A phenylalanine lies at one end of a largely hydrophobic patch on DNA phosphorothioation-associated protein 4, from Halobacteria. Two methionines share that surface, and charged side chains line its rim. We follow a 70-residue minibinder against this site, making each step's swaps on the best design so far. All structures and outcomes here come from comparing computed models, not from measurement.

The target: MSFRLSDDAREYFDDIEDKSSTGRFDSMWDKYYFAAMIGIKARDRVPIDKEPSAEPFVDTVIEDYADQKFELYAALIMAEINRQHIPKEEEDEIRELMLNILDSTDPTRLSDHGKELLNCYAEQGHKILQNSGPTPKEFDEFLRQYHKVLNEI

The starting binder: MSEKVEKAIDKGADKLEEKTGLKELVEEAKKKAKEFVKEIEEEDSENEEVLIQRGIIYLYVMYLLLEENN

In silico complex, binder last:
Amino acid sequence: MSFRLSDDAREYFDDIEDKSSTGRFDSMWDKYYFAAMIGIKARDRVPIDKEPSAEPFVDTVIEDYADQKFELYAALIMAEINRQHIPKEEEDEIRELMLNILDSTDPTRLSDHGKELLNCYAEQGHKILQNSGPTPKEFDEFLRQYHKVLNEI
Amino acid sequence: MSEKVEKAIDKGADKLEEKTGLKELVEEAKKKAKEFVKEIEEEDSENEEVLIQRGIIYLYVMYLLLEENN
């Protein structure tokens, strides 16, 4: 199982990057991360059976994000806790969910299920961004729109 | 729980406090992360690196849950 960003999401981010004269996304992971964080913040993802089937771009979180990956995993787990309405007092359920989302032998990695979930959050996050207003022409404009959307959700 | 694992959780909590400034919430999340690691250590013979990593992730999850309800 790998990280996947849909063709529509790739087109959205690529269009911004192609038109911008002042900045760009550093990698495909940056595009994916922006989208995933919107979905996670919104507690909103596409259903698993609607997971993007586009070509994978990486199998693991890239080294530039090594310091942030546990925060990302925790945010993903938190989003699922909220979606499943698990009370904070149900520590056994929270533990079981966490162990299902993380790799069973290497918690520096997501399980196959965890990657599926994150792909679904990224797909929904891209849809939220795309529907929040006109597609930005500049990278700076994208960042302002992005922060506005984060504050609204 | 080994001294190495406990120190790693302490360090993770220190970084979280530095980033957030929310000392009381981080201290409570740290306590829960240490309890969590003690429980899985008793149930599972995992190596110290796995225990540390699960503890750090649980620290962040508990912090987020506490912040949401505060």

The binder's third helix lies along the patch, meeting the target's F70, A74, M78 and M98. Its second helix reaches target E91, R95 and M98, and its first reaches target E71.

## Positions 50 and 58

Would we expect weaker binding from V to L at position 50 and Y to I at position 58? No, comparable binding is expected, and the starting design stays.

Binder L50 keeps valine's contact with target P107 and extends to S104 and T105 in the same loop. Binder I58 meets target M98, as tyrosine does. Meanwhile, binder R54 loses its hydrogen bond to the loop, so gains and losses may cancel.

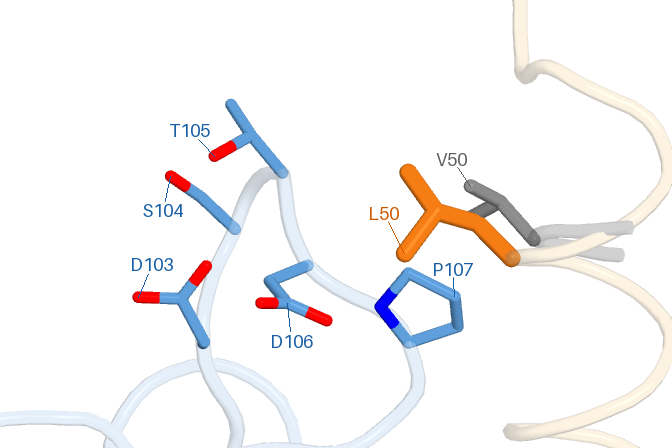
V to L at position 50, with the old side chain gray, the new one orange, and target residues including S104, T105 and P107 blue. Dashes in these pictures mark polar contacts in a single prediction; the text follows the consensus of the predictions, so the two can differ.

## Positions 54 and 60

Would a variant with R to G at position 54 and Y to D at position 60 outcompete the starting design? No, it is predicted to lose.

Binder R54 rests on target L99 and P107, while binder Y60 covers target F70, E71 and A74. The variant cannot be placed reliably. Glycine may loosen the third helix, and aspartate may repel target E71.

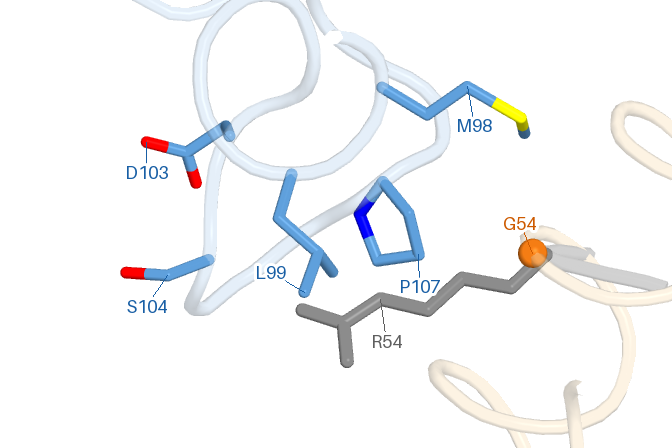
R to G at position 54, near target L99, S104 and P107.

## Positions 58 and 68

Do Y to L at position 58 and E to I at position 68 strengthen binding? No, predicted binding gets much weaker.

Near the third helix's end, binder E68 forms a salt bridge with target R43 and a hydrogen bond with target N82. Isoleucine's side chain can make neither. With no dependable model of this complex, that loss cannot be separated from the change at position 58, opposite target M98.

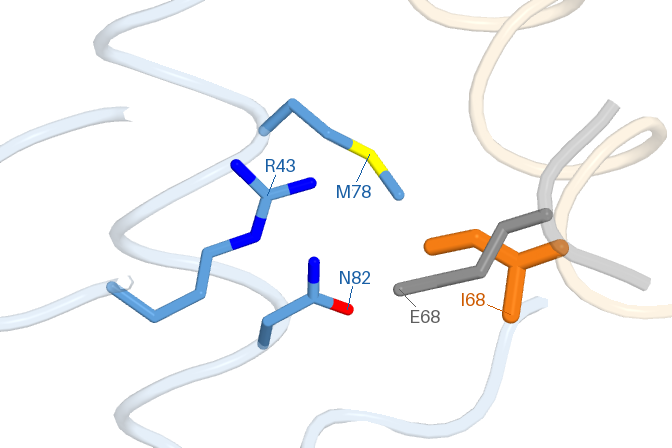
E to I at position 68, near target R43, M78 and N82.

## Positions 19 and 53

Are K to R at position 19 and Q to N at position 53 deleterious? No, they are predicted to be highly advantageous, and both carry forward.

On the first helix, binder R19 preserves lysine's salt bridge with target E71. The shorter binder N53 stays against target F70 and P107 but leaves T108. Arginine's broad charged group or asparagine's compactness may fit better, though these small contact changes do not explain so large a gain.

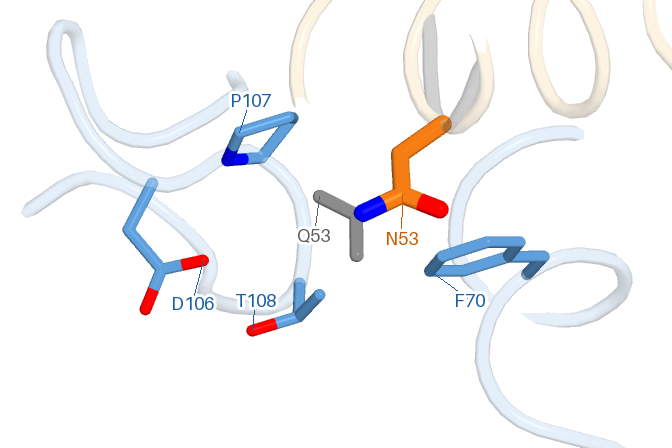
Q to N at position 53, near target F70, P107 and T108.

## Positions 32 and 50

Should we anticipate weaker binding from K to N at position 32 and V to W at position 50? Yes, weaker binding is anticipated.

On the second helix, binder N32 gives up lysine's salt bridge with target E91. Binder W50 still touches target P107 and gains a hydrogen bond to the target's S104 backbone, but binder R54 loses its own bond there. That exchange may leave the missing charge pair uncompensated.

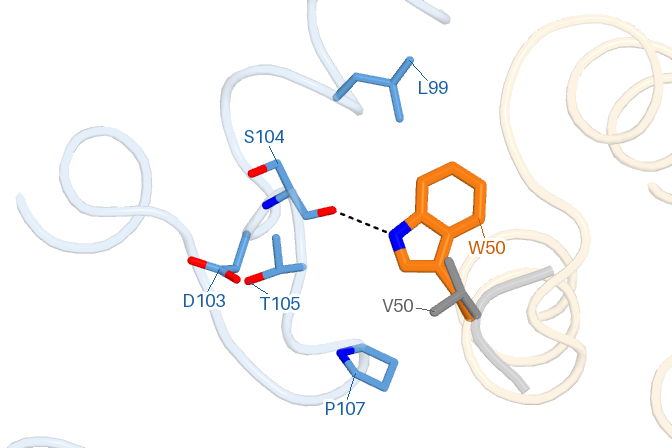
V to W at position 50, near target S104 and P107.

## Positions 22 and 40

Would L to N at position 22 and I to Q at position 40 let a variant outcompete the best design so far? Yes, it is predicted to win, and both swaps are kept.

Binder position 22 lies in a loop, with no lasting target contact before or after. Position 40, on the second helix, trades packing against target R95 for a graze of L99. Binder Y58 now packs against and hydrogen-bonds to that arginine. This may outweigh two lost salt bridges, from binder E43 to target R95 and binder E68 to target R43.

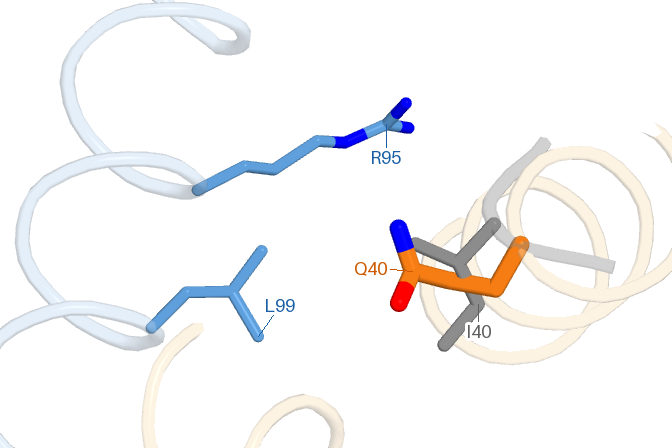
I to Q at position 40, near target R95 and L99.

## Positions 35 and 54

Do E to Y at position 35 and R to W at position 54 tighten binding? No, modelled binding weakens.

Binder Y35 removes a negative charge near target E91 but finds no steady partner. Binder W54 adds packing with target M98 and L102 while giving up arginine's bond to the S104 backbone. Binder Y58 also loses its hydrogen bond to target R95, suggesting that the added bulk unsettles neighbouring contacts.

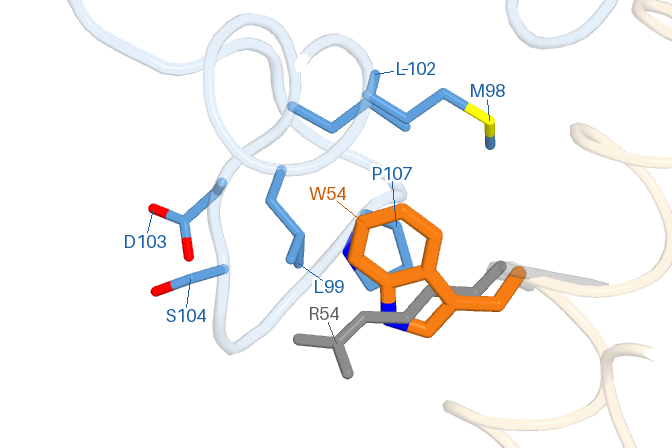
R to W at position 54, near target M98, L99, L102 and P107.

## Positions 32 and 61

Is it harmful to combine K to N at position 32 with V to F at position 61? Yes, the pair is predicted to hurt binding.

Binder V61 nestles against target A74 and I77, and phenylalanine reaches further, to M78, I81 and I94. Yet the salt bridge to target E91 disappears again, and binder Y58 leaves target R95. Lost charge pairing, crowding or both could be responsible.

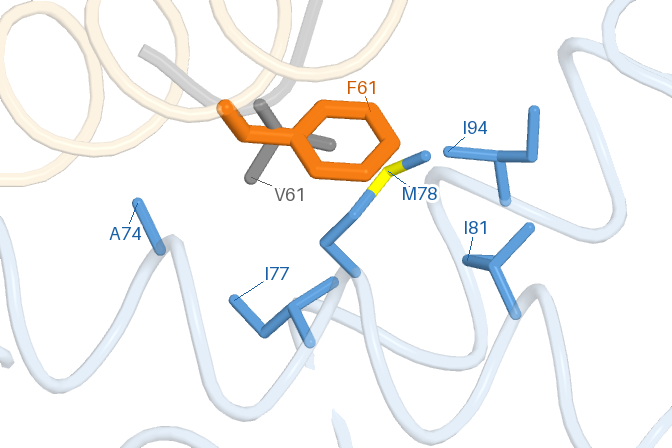
V to F at position 61, among target A74, I77, M78, I81 and I94.

## Positions 36 and 61

Would we expect poorer binding after F to M at position 36 and V to Q at position 61? Yes, far poorer binding is expected.

The swaps remove the binder's ring from target R95 and M98 and put a polar amide where valine meets target A74 and I77. No trustworthy arrangement emerges, so disrupted hydrophobic packing is only an inference.

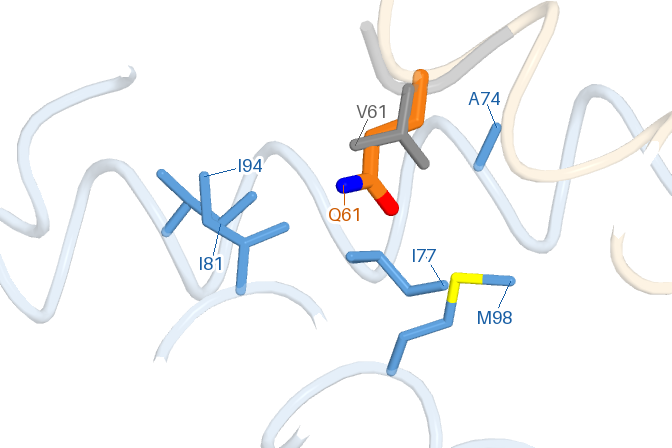
V to Q at position 61, near target A74 and I77.

## Positions 32 and 36

Would a binder with K to E at position 32 and F to A at position 36 win the competition for the target? No, it is predicted to lose badly.

Binder E32 replaces a salt bridge with a like charge beside target E91. Binder A36 is too short to reach target R95 and M98 as phenylalanine does. Repulsion and lost packing probably both contribute.

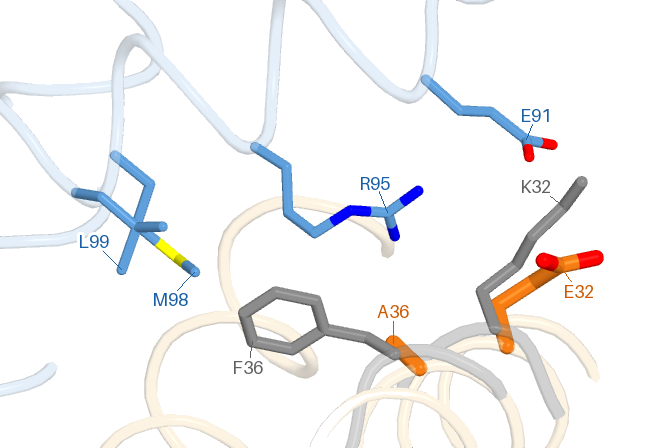
K to E at position 32 and F to A at position 36, near target E91, R95 and M98.

## Positions 58 and 62

Does binding strengthen with Y to E at position 58 and M to V at position 62? No, computed binding falls sharply.

Binder E58 replaces tyrosine's hydrogen bond and packing at target R95 with a salt bridge, and still meets M98. Binder V62 loses methionine's contact with target I94. The new charge pair apparently cannot make up for what the two swaps remove.

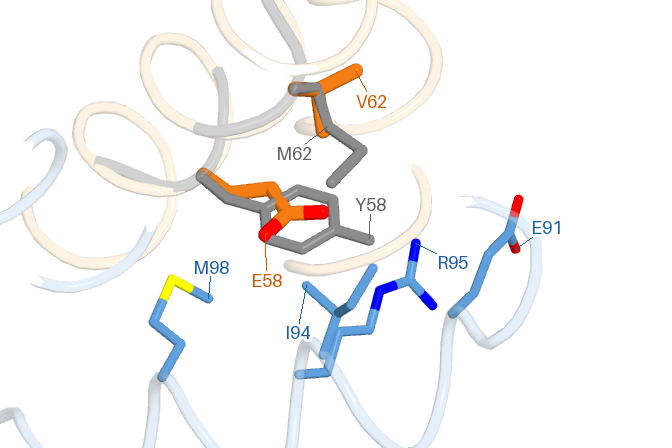
Y to E at position 58 and M to V at position 62, near target I94, R95 and M98.

## Positions 56 and 60

Are I to F at position 56 and Y to N at position 60 detrimental? Yes, severely so in the prediction.

Binder position 56 touches target F70 either way. Binder N60, however, only brushes target E71 and A74 and loses F70 altogether. The missing tyrosine ring is the likelier cause, although it is not tested alone.

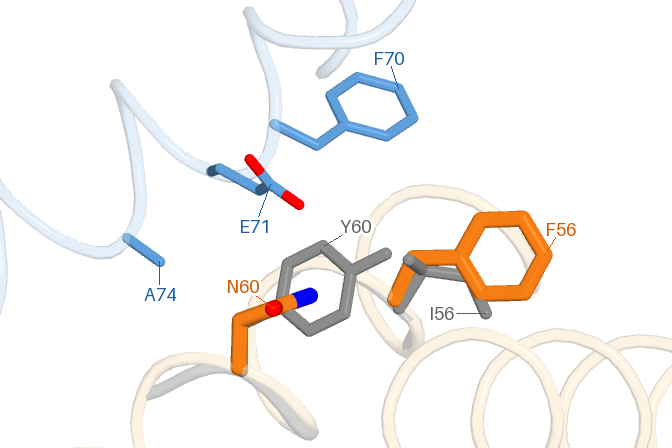
I to F at position 56 and Y to N at position 60, near target F70, E71 and A74.

## Positions 54 and 61

Should we anticipate a weaker binder from R to N at position 54 and V to P at position 61? Yes, a much weaker one is anticipated.

The variant has no convincing bound position. Proline lacks the backbone hydrogen a helix needs and may distort the third helix where valine faces target A74 and I77. Asparagine may also fall short of arginine's contacts with the target loop.

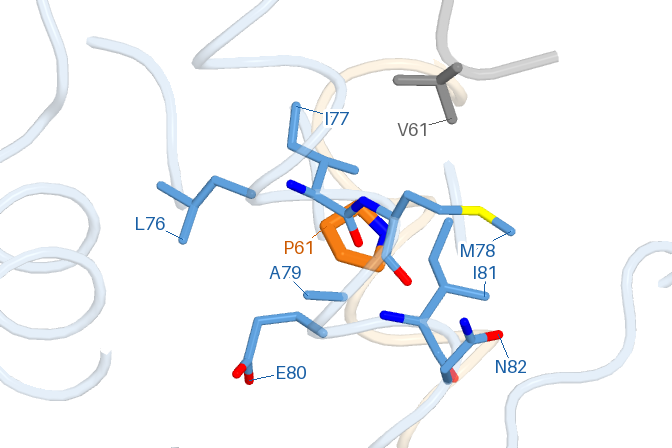
V to P at position 61, with the variant laid onto the earlier design's pose, near target I77, M78 and I81.

## Positions 54 and 58

Would R to L at position 54 and Y to D at position 58 give a competitive edge? Plausibly not; the designs are predicted to be evenly matched, so neither swap is kept.

Of arginine's target partners, binder L54 retains only P107. Binder D58 forms a salt bridge with target R95 and stays against M98, while binder M62 leaves target I94. New loop contacts from binder N53 and I57 may compensate, but the contacts do not clearly explain why this pair fares so much better than the one containing E58.

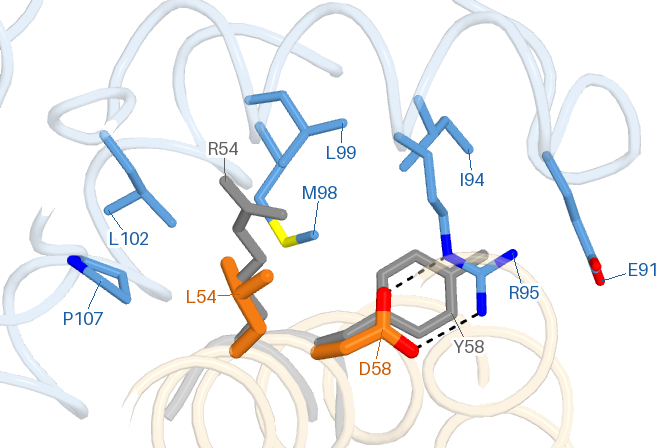
R to L at position 54 and Y to D at position 58, near target R95, M98 and P107.

## Positions 53 and 54

Do N to E at position 53 and R to V at position 54 improve binding? No, predicted binding is far weaker.

Binder E53 keeps target F70 but shifts from P107 to T108. Binder V54 keeps target P107 and trades L99 and S104 for M98, and binder Y58 leaves target R95. A charge beside the target's phenylalanine may be costly, as may valine's low preference for helices.

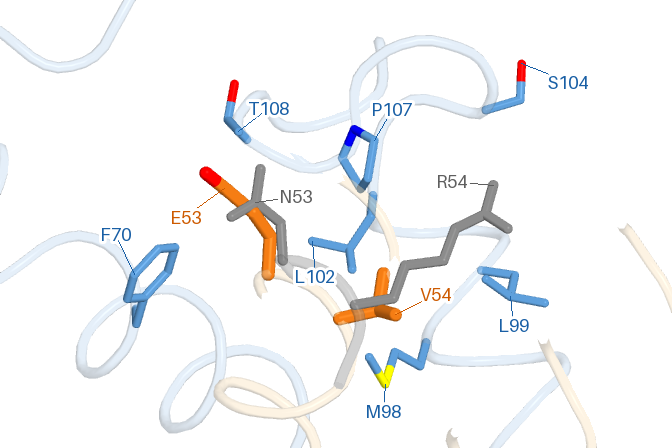
N to E at position 53 and R to V at position 54, near target F70, M98, P107 and T108.

## Positions 19 and 36

Are R to I at position 19 and F to I at position 36 deleterious? Yes, modelled binding suffers.

Binder I19 cannot sustain the salt bridge with target E71. Binder I36 still touches target R95 but misses M98, and binder Y58 loses its hydrogen bond to target R95. Either swap could account for the decline.

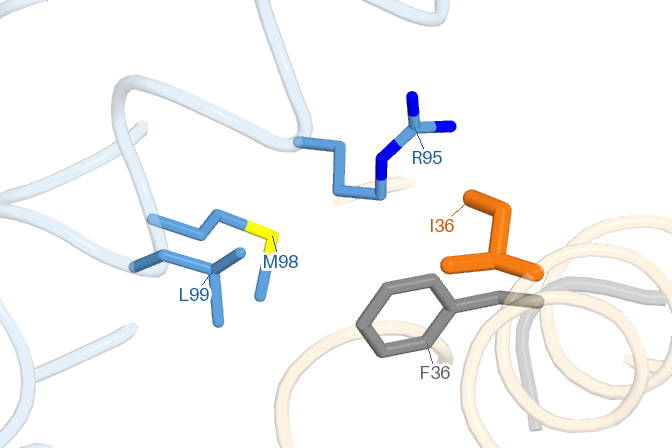
F to I at position 36, near target R95, M98 and L99.

## The resulting design

The best design overall combines K to R at position 19, L to N at position 22, I to Q at position 40 and Q to N at position 53. Its interface is confidently modelled, and its predicted binding is far better than the starting design's.

Its sequence: MSEKVEKAIDKGADKLEERTGNKELVEEAKKKAKEFVKEQEEEDSENEEVLINRGIIYLYVMYLLLEENN

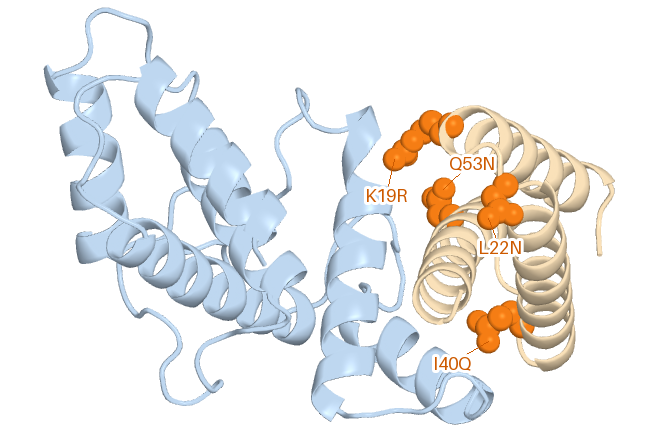
The whole complex, with the target pale blue, the binder pale orange and the swapped side chains as orange spheres.

## What this target wants

The predictions favor a hydrophobic face on the binder's third helix: I57 and an aromatic Y60 against target F70, a compact V61 against target A74 and I77, and L64 and L65 against target M78. From the second helix, they favor an aromatic F36 over target R95 and M98.

Around the rim, they favor positive charges at binder positions 19 and 32, facing target E71 and E91. They also favor a small neutral amide at 53, polar residues at 22 and 40, and a partner for target N82 at 68. Binder R54 and Y58 serve well, though some paired replacements match them.

Because every swap comes with a partner, these individual preferences remain inferences. The predictions argue against shrinking the rings at binder positions 36 and 60, placing negative charge at 32, 53 or 60, and putting proline or a polar residue at 61. Variants with bulky aromatics at 50, 54 or 61 also fare worse, even though those side chains touch more of the target.